Nanobody variants against a HigA family antidote protein

The target was an addiction module antidote protein of the HigA family, from Pseudomonadota, possibly a single domain of it.

Target sequence: MSREVALVHPGEILLKDWLEPLGISQYALANAIGVPRRRINEIVRGQRAISADTATRLGAFFDVDAQGWLALQAWGIG

Starting nanobody, numbered sequentially along the chain: QVQLVESGGGLVQAGDSLRLSCAASGLDSSSYRRGWFRQAPGREREFVASISWSGDAFYGTDSVKGRFAISRDNAKNTMYLQMNSLKPEDTAVYYCAAWKRASFGPPIVYWGQGTQVTVSS

Backbone model:
Amino acid sequence: MSREVALVHPGEILLKDWLEPLGISQYALANAIGVPRRRINEIVRGQRAISADTATRLGAFFDVDAQGWLALQAWGIG
Amino acid sequence: QVQLVESGGGLVQAGDSLRLSCAASGLDSSSYRRGWFRQAPGREREFVASISWSGDAFYGTDSVKGRFAISRDNAKNTMYLQMNSLKPEDTAVYYCAAWKRASFGPPIVYWGQGTQVTVSS
Repeated sequence: MSREVALVHPGEILLKDWLEPLGISQYALANAIGVPRRRINEIVRGQRAISADTATRLGAFFDVDAQGWLALQAWGIG
Repeated sequence: QVQLVESGGGLVQAGDSLRLSCAASGLDSSSYRRGWFRQAPGREREFVASISWSGDAFYGTDSVKGRFAISRDNAKNTMYLQMNSLKPEDTAVYYCAAWKRASFGPPIVYWGQGTQVTVSS
């Protein structure tokens, strides 16, 4: 059995810890960082990995280190 | 303590401009991201714009992009939202918000009390 990755999905962190508390829709985030809405939706649902490009854009928007997003994903993917 | 005070709202005609201000106190401006949200009656609060410490601006929809411009004056610890070409659909209470630049985890978010913007046709 791999680590408890399902409990700490990067997409779940994005949704539950950032989008919901701030009241930012997936559409607004996608528009603000210049990516397709489907990409954000798939990440939040755990169906798409966070690419280096997306991690950089999220870091700029939320003022957090892009490495934090990539580290969560590397741990979660295995 | 962190306090955010909005000003500049009012009743205007479609096509007019308004500039909203958000004066902040009790925060270290380099640690907090700041932005504007709005809420129309019967609707959920929506993200309008935010600005980083370095001045990078982000906008929530194409309908405000090009019409609205967010800016900051670090010396006055004040953030602005310049709203041009206002439309009746921009009618809402506009809230200033600040949240902590952080590692991962839920942000600490502070909200102002809001300023009403009403755009009549």

All structures and binding effects described here were predicted by computation, and none is an experimental finding.

Introduced into CDR3 of the binder, V109W gave a lower predicted affinity, so the starting design remained the template, the best design so far. V109 had rested against target L22. The tryptophan reached both P21 and L22, and binder R101 picked up target V64, but binder P107 lost its hold on L22. The large ring may have crowded its own loop away from this hydrophobic patch.

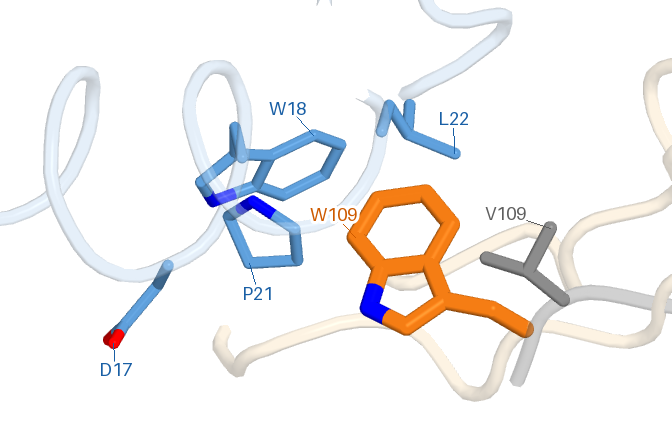
V109W near target D17, W18, P21 and L22, with the old side chain in gray, the new one in orange and the target's residues in blue. Throughout, dashed lines are the polar contacts of just the one model drawn; the text goes by what most predictions agree on, which may be fewer bonds.

With F104S and P107A in CDR3, the binder was predicted to hold the target more tightly, and this variant became the template. F104 had touched target L72, whereas the serine had no stable partner. P107 had lain against target W18 and L22; the alanine kept W18 and formed a main-chain hydrogen bond with D17. Binder R101 gained W18 and V109 gained P21, while P106 let go of D17. Replacing proline frees a backbone NH, a plausible source of the new bond, though neither swap was tested alone.

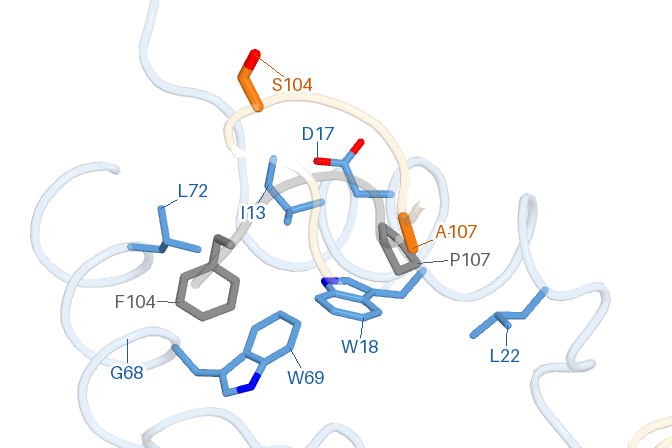
F104S and P107A, with target residues including D17, W18, L22 and L72.

V109Y greatly weakened predicted binding and was dropped. The tyrosine kept the valine's contacts with target P21 and L22 and added a hydrogen bond to the D17 backbone. However, binder A107 lost its own bond to D17, and P106 came away from P21. As with tryptophan, an aromatic ring at 109 seemed to gain its contacts at the expense of the neighboring loop.

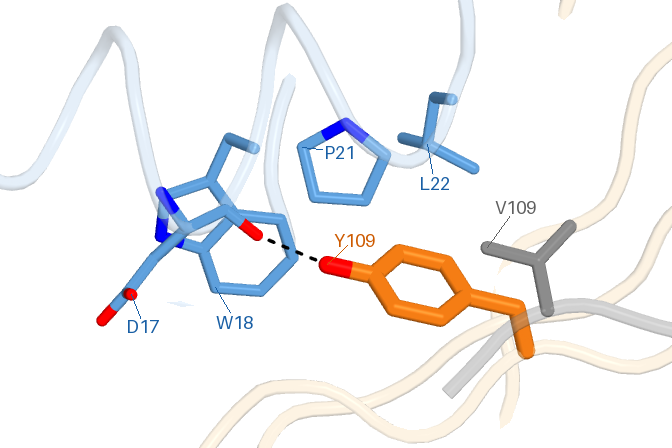
V109Y beside target D17, W18, P21 and L22.

Against the template, the CDR2 swap Y59W was predicted to make a better binder, and it was carried forward. Y59 had only grazed target A28, N31 and A32. W59 hydrogen-bonded through its backbone to N31 and to the backbone of A32. Since these bonds did not involve the ring, the tryptophan probably acted indirectly, by adjusting how the strand lay against the target helix.

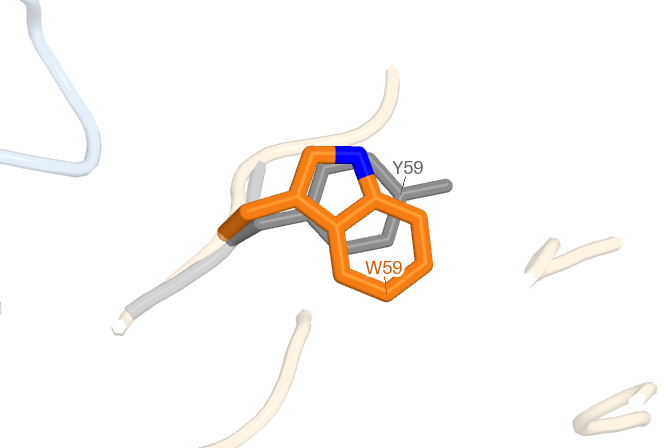
Y59W, with no target residue close enough to be drawn.

R33G, F58Y, R101E and P106R together appeared to enhance predicted affinity, and all four entered the template. In CDR1, R33 had formed a salt bridge with target D63 and hydrogen bonds to the F62 and D63 backbone, which the glycine gave up. In CDR2, Y58 covered target A32, A60 and F61 just as the phenylalanine had. In CDR3, E101 kept target W18 and added a bond to the G68 backbone, while position 106 shifted from P21 to D17.

Elsewhere, binder S52 met target D63, W99 bonded to the F62 backbone, and the backbone of G105 bonded to W18. Removing the long arginine at 33 may have let the loops settle closer, but the gain could not be assigned to any one swap.

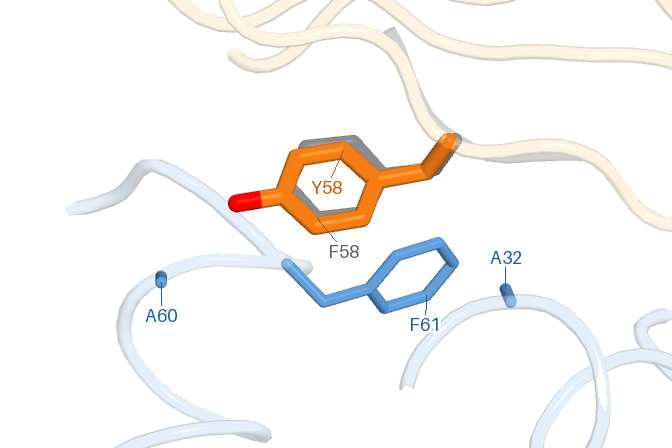
F58Y against target A32, A60 and F61.

For predicted binding, Y58A was very harmful, and the template kept its tyrosine. The alanine had no lasting contact with the patch formed by target A32, A60 and F61. Binder W59 took over that patch but lost its bond to N31, while framework F47 lost target A28 and S52 lost D63. This single swap suggested that the ring at 58 anchored the surrounding interface, and that a neighbor could not stand in for it.

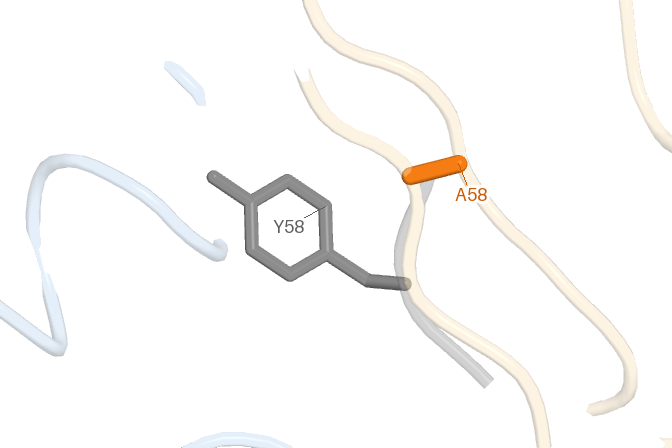
Y58A, with the old binder laid onto the new pose and no target residue near enough to be drawn.

Introduced together, W53N in CDR2 and R106Y in CDR3 left predicted affinity about the same, and neither was kept. N53 retained the tryptophan's backbone bond to target D63 and also leaned against that residue, as binder S52 moved off it. Y106 touched target D17 as the arginine had. Binder E101 gained V64 and W111 gained L22, with no net benefit. Neither position seemed to need its particular side chain.

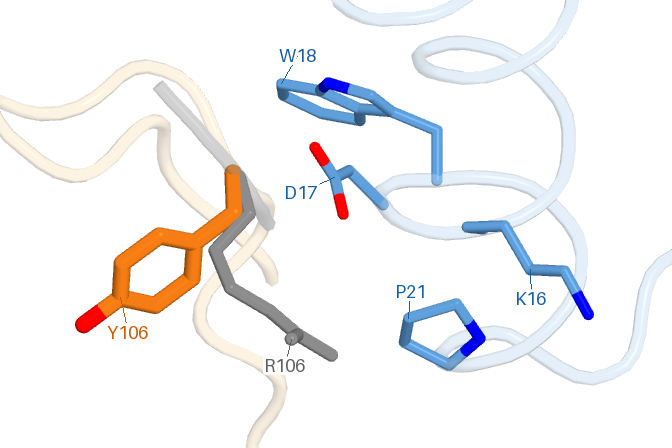
R106Y near target K16, D17, W18 and P21.

With Y32W in CDR1 and K100R in CDR3, the binder was predicted to hold the target much as the template did, so the template stood. Before and after, binder position 32 only brushed target D63, and position 100 only brushed W18 and V64. Conservative swaps at such marginal sites probably had little to alter.

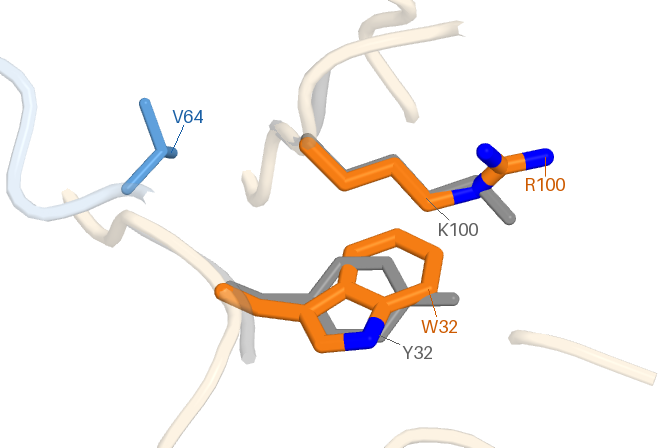
Y32W and K100R, with target V64.

S50T, Y58G, W99L and K100R sharply weakened predicted binding and were discarded. The variant could not be placed reliably on the target, so its contacts were unknown. It lacked both the ring at 58 and W99, which had lain against target L22 and bonded to the F62 backbone. S50 and K100 had been marginal. Given the Y58A result, the glycine was a likely contributor, though the other swaps may have added to the loss.

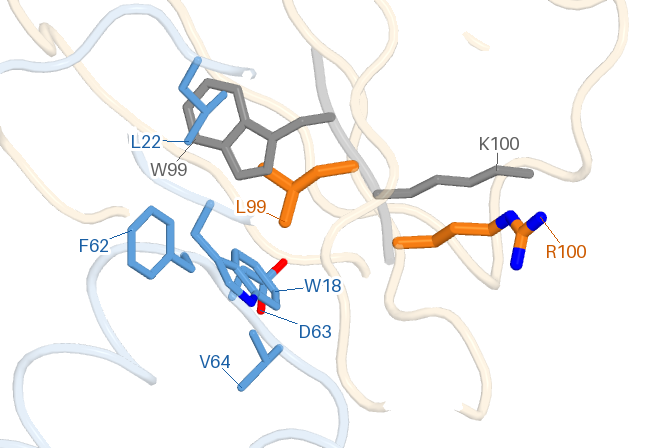
W99L and K100R, with target W18, L22, F62, D63 and V64.

Against the template, Y58F was predicted to leave the binder essentially unchanged, and Y58 stayed. Both rings covered target A32, A60 and F61. This nonpolar patch apparently needed the aromatic surface and was indifferent to the hydroxyl, which also made F58Y an unlikely source of the earlier gain.

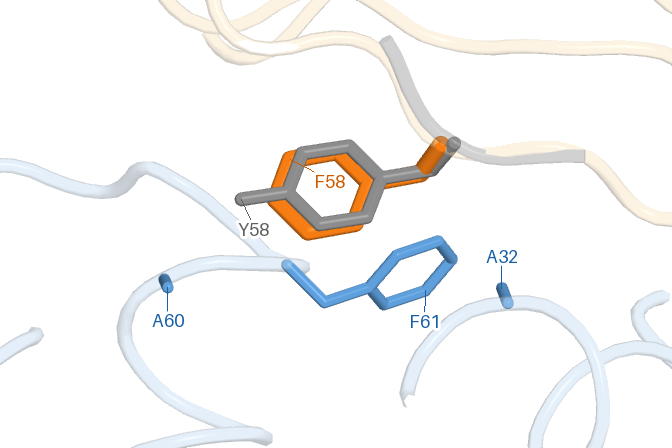
Y58F against target A32, A60 and F61.

G33N, W53R, G105Y and A107I appeared to diminish predicted affinity severely, and none was retained. N33 bonded to the target F62 backbone and touched D63, where the glycine had hardly reached. R53 added a salt bridge with D63 to the backbone bond at that position. Y105 kept the glycine's bond to W18 and spread across target I13, W18, G68, W69 and L72. I107 lay against W18, P21 and L22 but lacked the alanine's main-chain bond to D17.

Meanwhile binder S52 lost D63, W99 lost its bond to F62, and V109 lost P21. Bulk at three formerly small positions may have displaced interactions worth more than the new ones, although no swap was isolated.

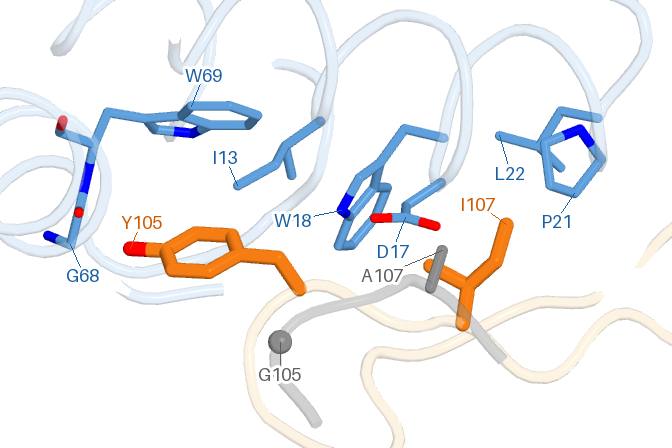
G105Y and A107I among target I13, D17, W18, P21, L22, G68 and W69.

For predicted binding, D56T, W59Y, E101R and R106P were jointly of little consequence, and the template stayed. Position 56 in CDR2 had no settled contact in either form. Y59 kept the backbone bond to target N31 but not the one to A32, and binder G60 also bonded to N31. R101 touched W18 and V64 without the glutamate's bond to G68. P106 withdrew to the fringe of D17, and binder G105 lost its bond to W18. Three earlier swaps were thus undone at little net cost, which pointed to R33G as important without proving it.

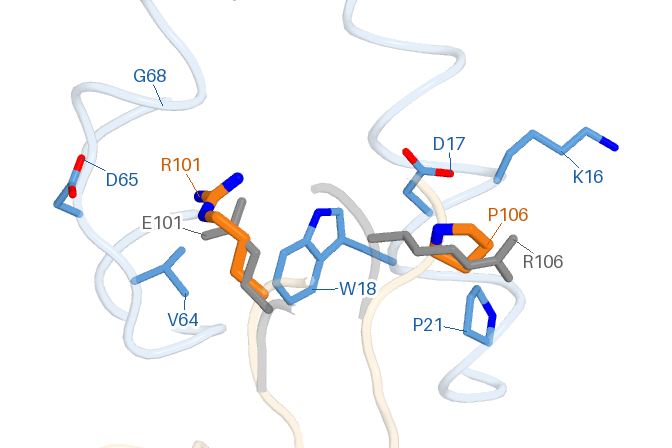
E101R and R106P, with target residues including D17, W18, V64 and G68.

Introduced as a set, S50Y, S52P, W99Y and G105D gave a far lower predicted affinity and were left behind. No trustworthy binding arrangement emerged, so contacts could not explain the result. In the template, S50 had skimmed target F61, S52 had touched D63, W99 had engaged L22 and F62, and G105 had bonded to W18. A bulky ring at 50, a backbone-restricting proline, the loss of tryptophan or a new negative charge could each have disturbed the fit.

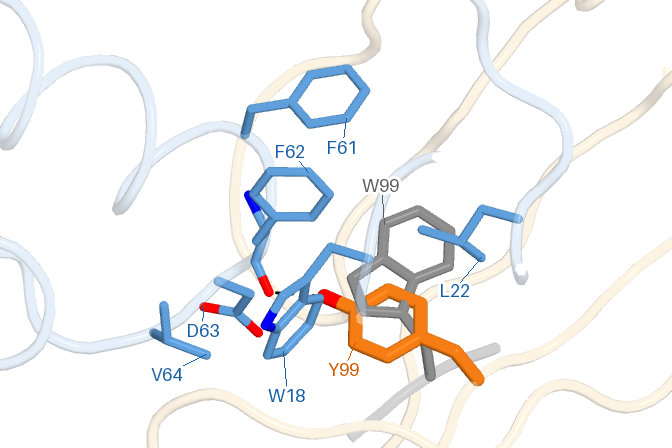
W99Y near target W18, L22, F61, F62, D63 and V64.

With S50K, S52E, E101Y and R106H, the binder was predicted to hold the target far more loosely, and the template was kept. K50 reached beyond the serine to engage target F61 and form a salt bridge with D63. E52, however, touched A60 and brought its negative charge close to that same D63. Y101 met W18 and V64 but lacked the bond to G68, and H106 stayed on D17. Binder W59 lost its bond to A32, while G60 gained N31 and W111 gained L22. Repulsion and crowding in CDR2 were plausible causes, since other changes at 101 and 106 had been tolerated.

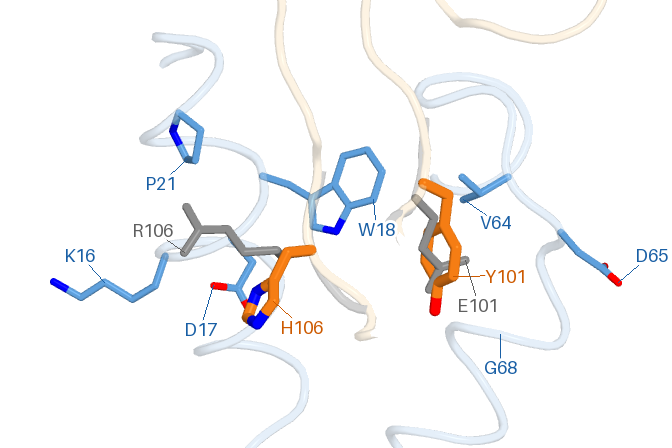
E101Y and R106H, with target residues including D17, W18, V64 and G68.

W53Y, W59Y, S104T and R106E left predicted binding roughly unchanged and were not adopted. Y53 preserved the backbone bond to target D63. Y59 kept the bond to A32, while binder G60 took over the one to N31. T104, like the serine, had no steady partner. E106 still touched target D17, so even a charge reversal seemed tolerable there.

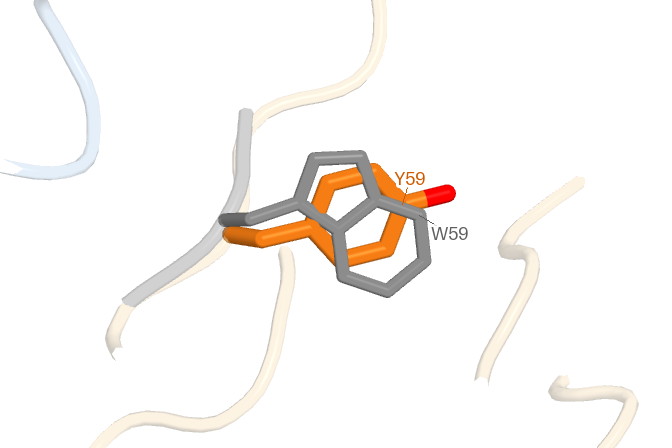
W59Y, with no target residue within drawing range.

Against the template, W99V and V109I were predicted to make a poorer binder, and both were set aside. V99 touched target W18 but lost the tryptophan's contact with L22 and its bond to the F62 backbone. I109 met P21 and L22 as the valine had. Binder R45 and W111 gained contacts around L22, but F47 lost A28 and S52 lost D63. The missing tryptophan seemed the likelier cause, though the swaps were not separated.

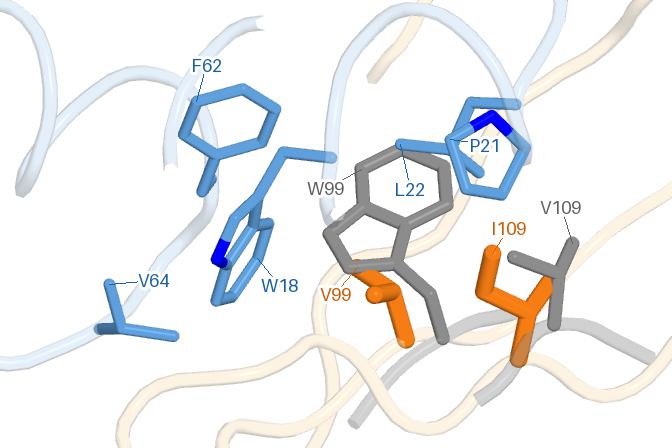
W99V and V109I near target W18, P21, L22, F62 and V64.

The best design overall carried R33G, F58Y, Y59W, R101E, F104S, P106R and P107A. It was predicted to bind far better than the starting nanobody, with a confidently modelled interface.

Final sequence: QVQLVESGGGLVQAGDSLRLSCAASGLDSSSYGRGWFRQAPGREREFVASISWSGDAYWGTDSVKGRFAISRDNAKNTMYLQMNSLKPEDTAVYYCAAWKEASSGRAIVYWGQGTQVTVSS

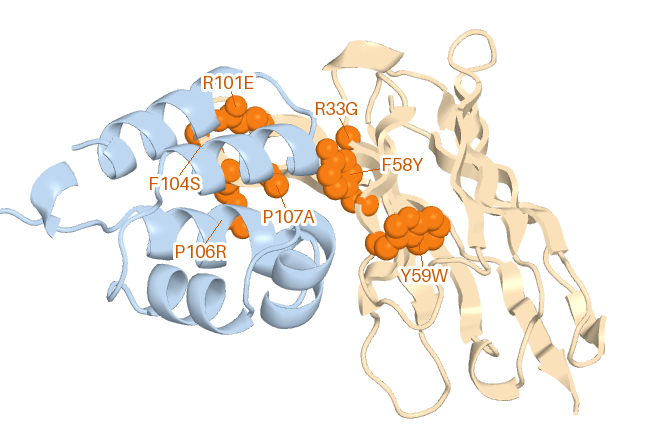
The whole final complex, with the target in pale blue, the binder in pale orange and the side chains that differ from the start as orange spheres.

The predictions favored a binder that covered two nonpolar patches on this target. One, formed by A32, A60 and F61, called for an aromatic ring at binder 58, either tyrosine or phenylalanine. The other, around W18, P21 and L22, suited tryptophan at 99, alanine at 107 and a compact valine at 109. Framework F37 and F47, never varied, spanned target L22, I24, A28 and F61. Hydrogen bonds from the binder's backbone completed the fit, from 53 to target D63, 59 to N31 and A32, 105 to W18 and 107 to D17. Tryptophan at 59 helped when introduced, but tyrosine served in later combinations, and positions 53, 101 and 106 accepted varied side chains.

The predictions disfavored removing the ring at 58 or placing one at 109. From combined swaps, and so less certainly, they also argued against replacing W99, enlarging the small residues at 33, 50, 52, 105 and 107, or putting an acid beside target D63. Extra contacts and salt bridges did not ensure better predicted binding when the existing fit was disturbed.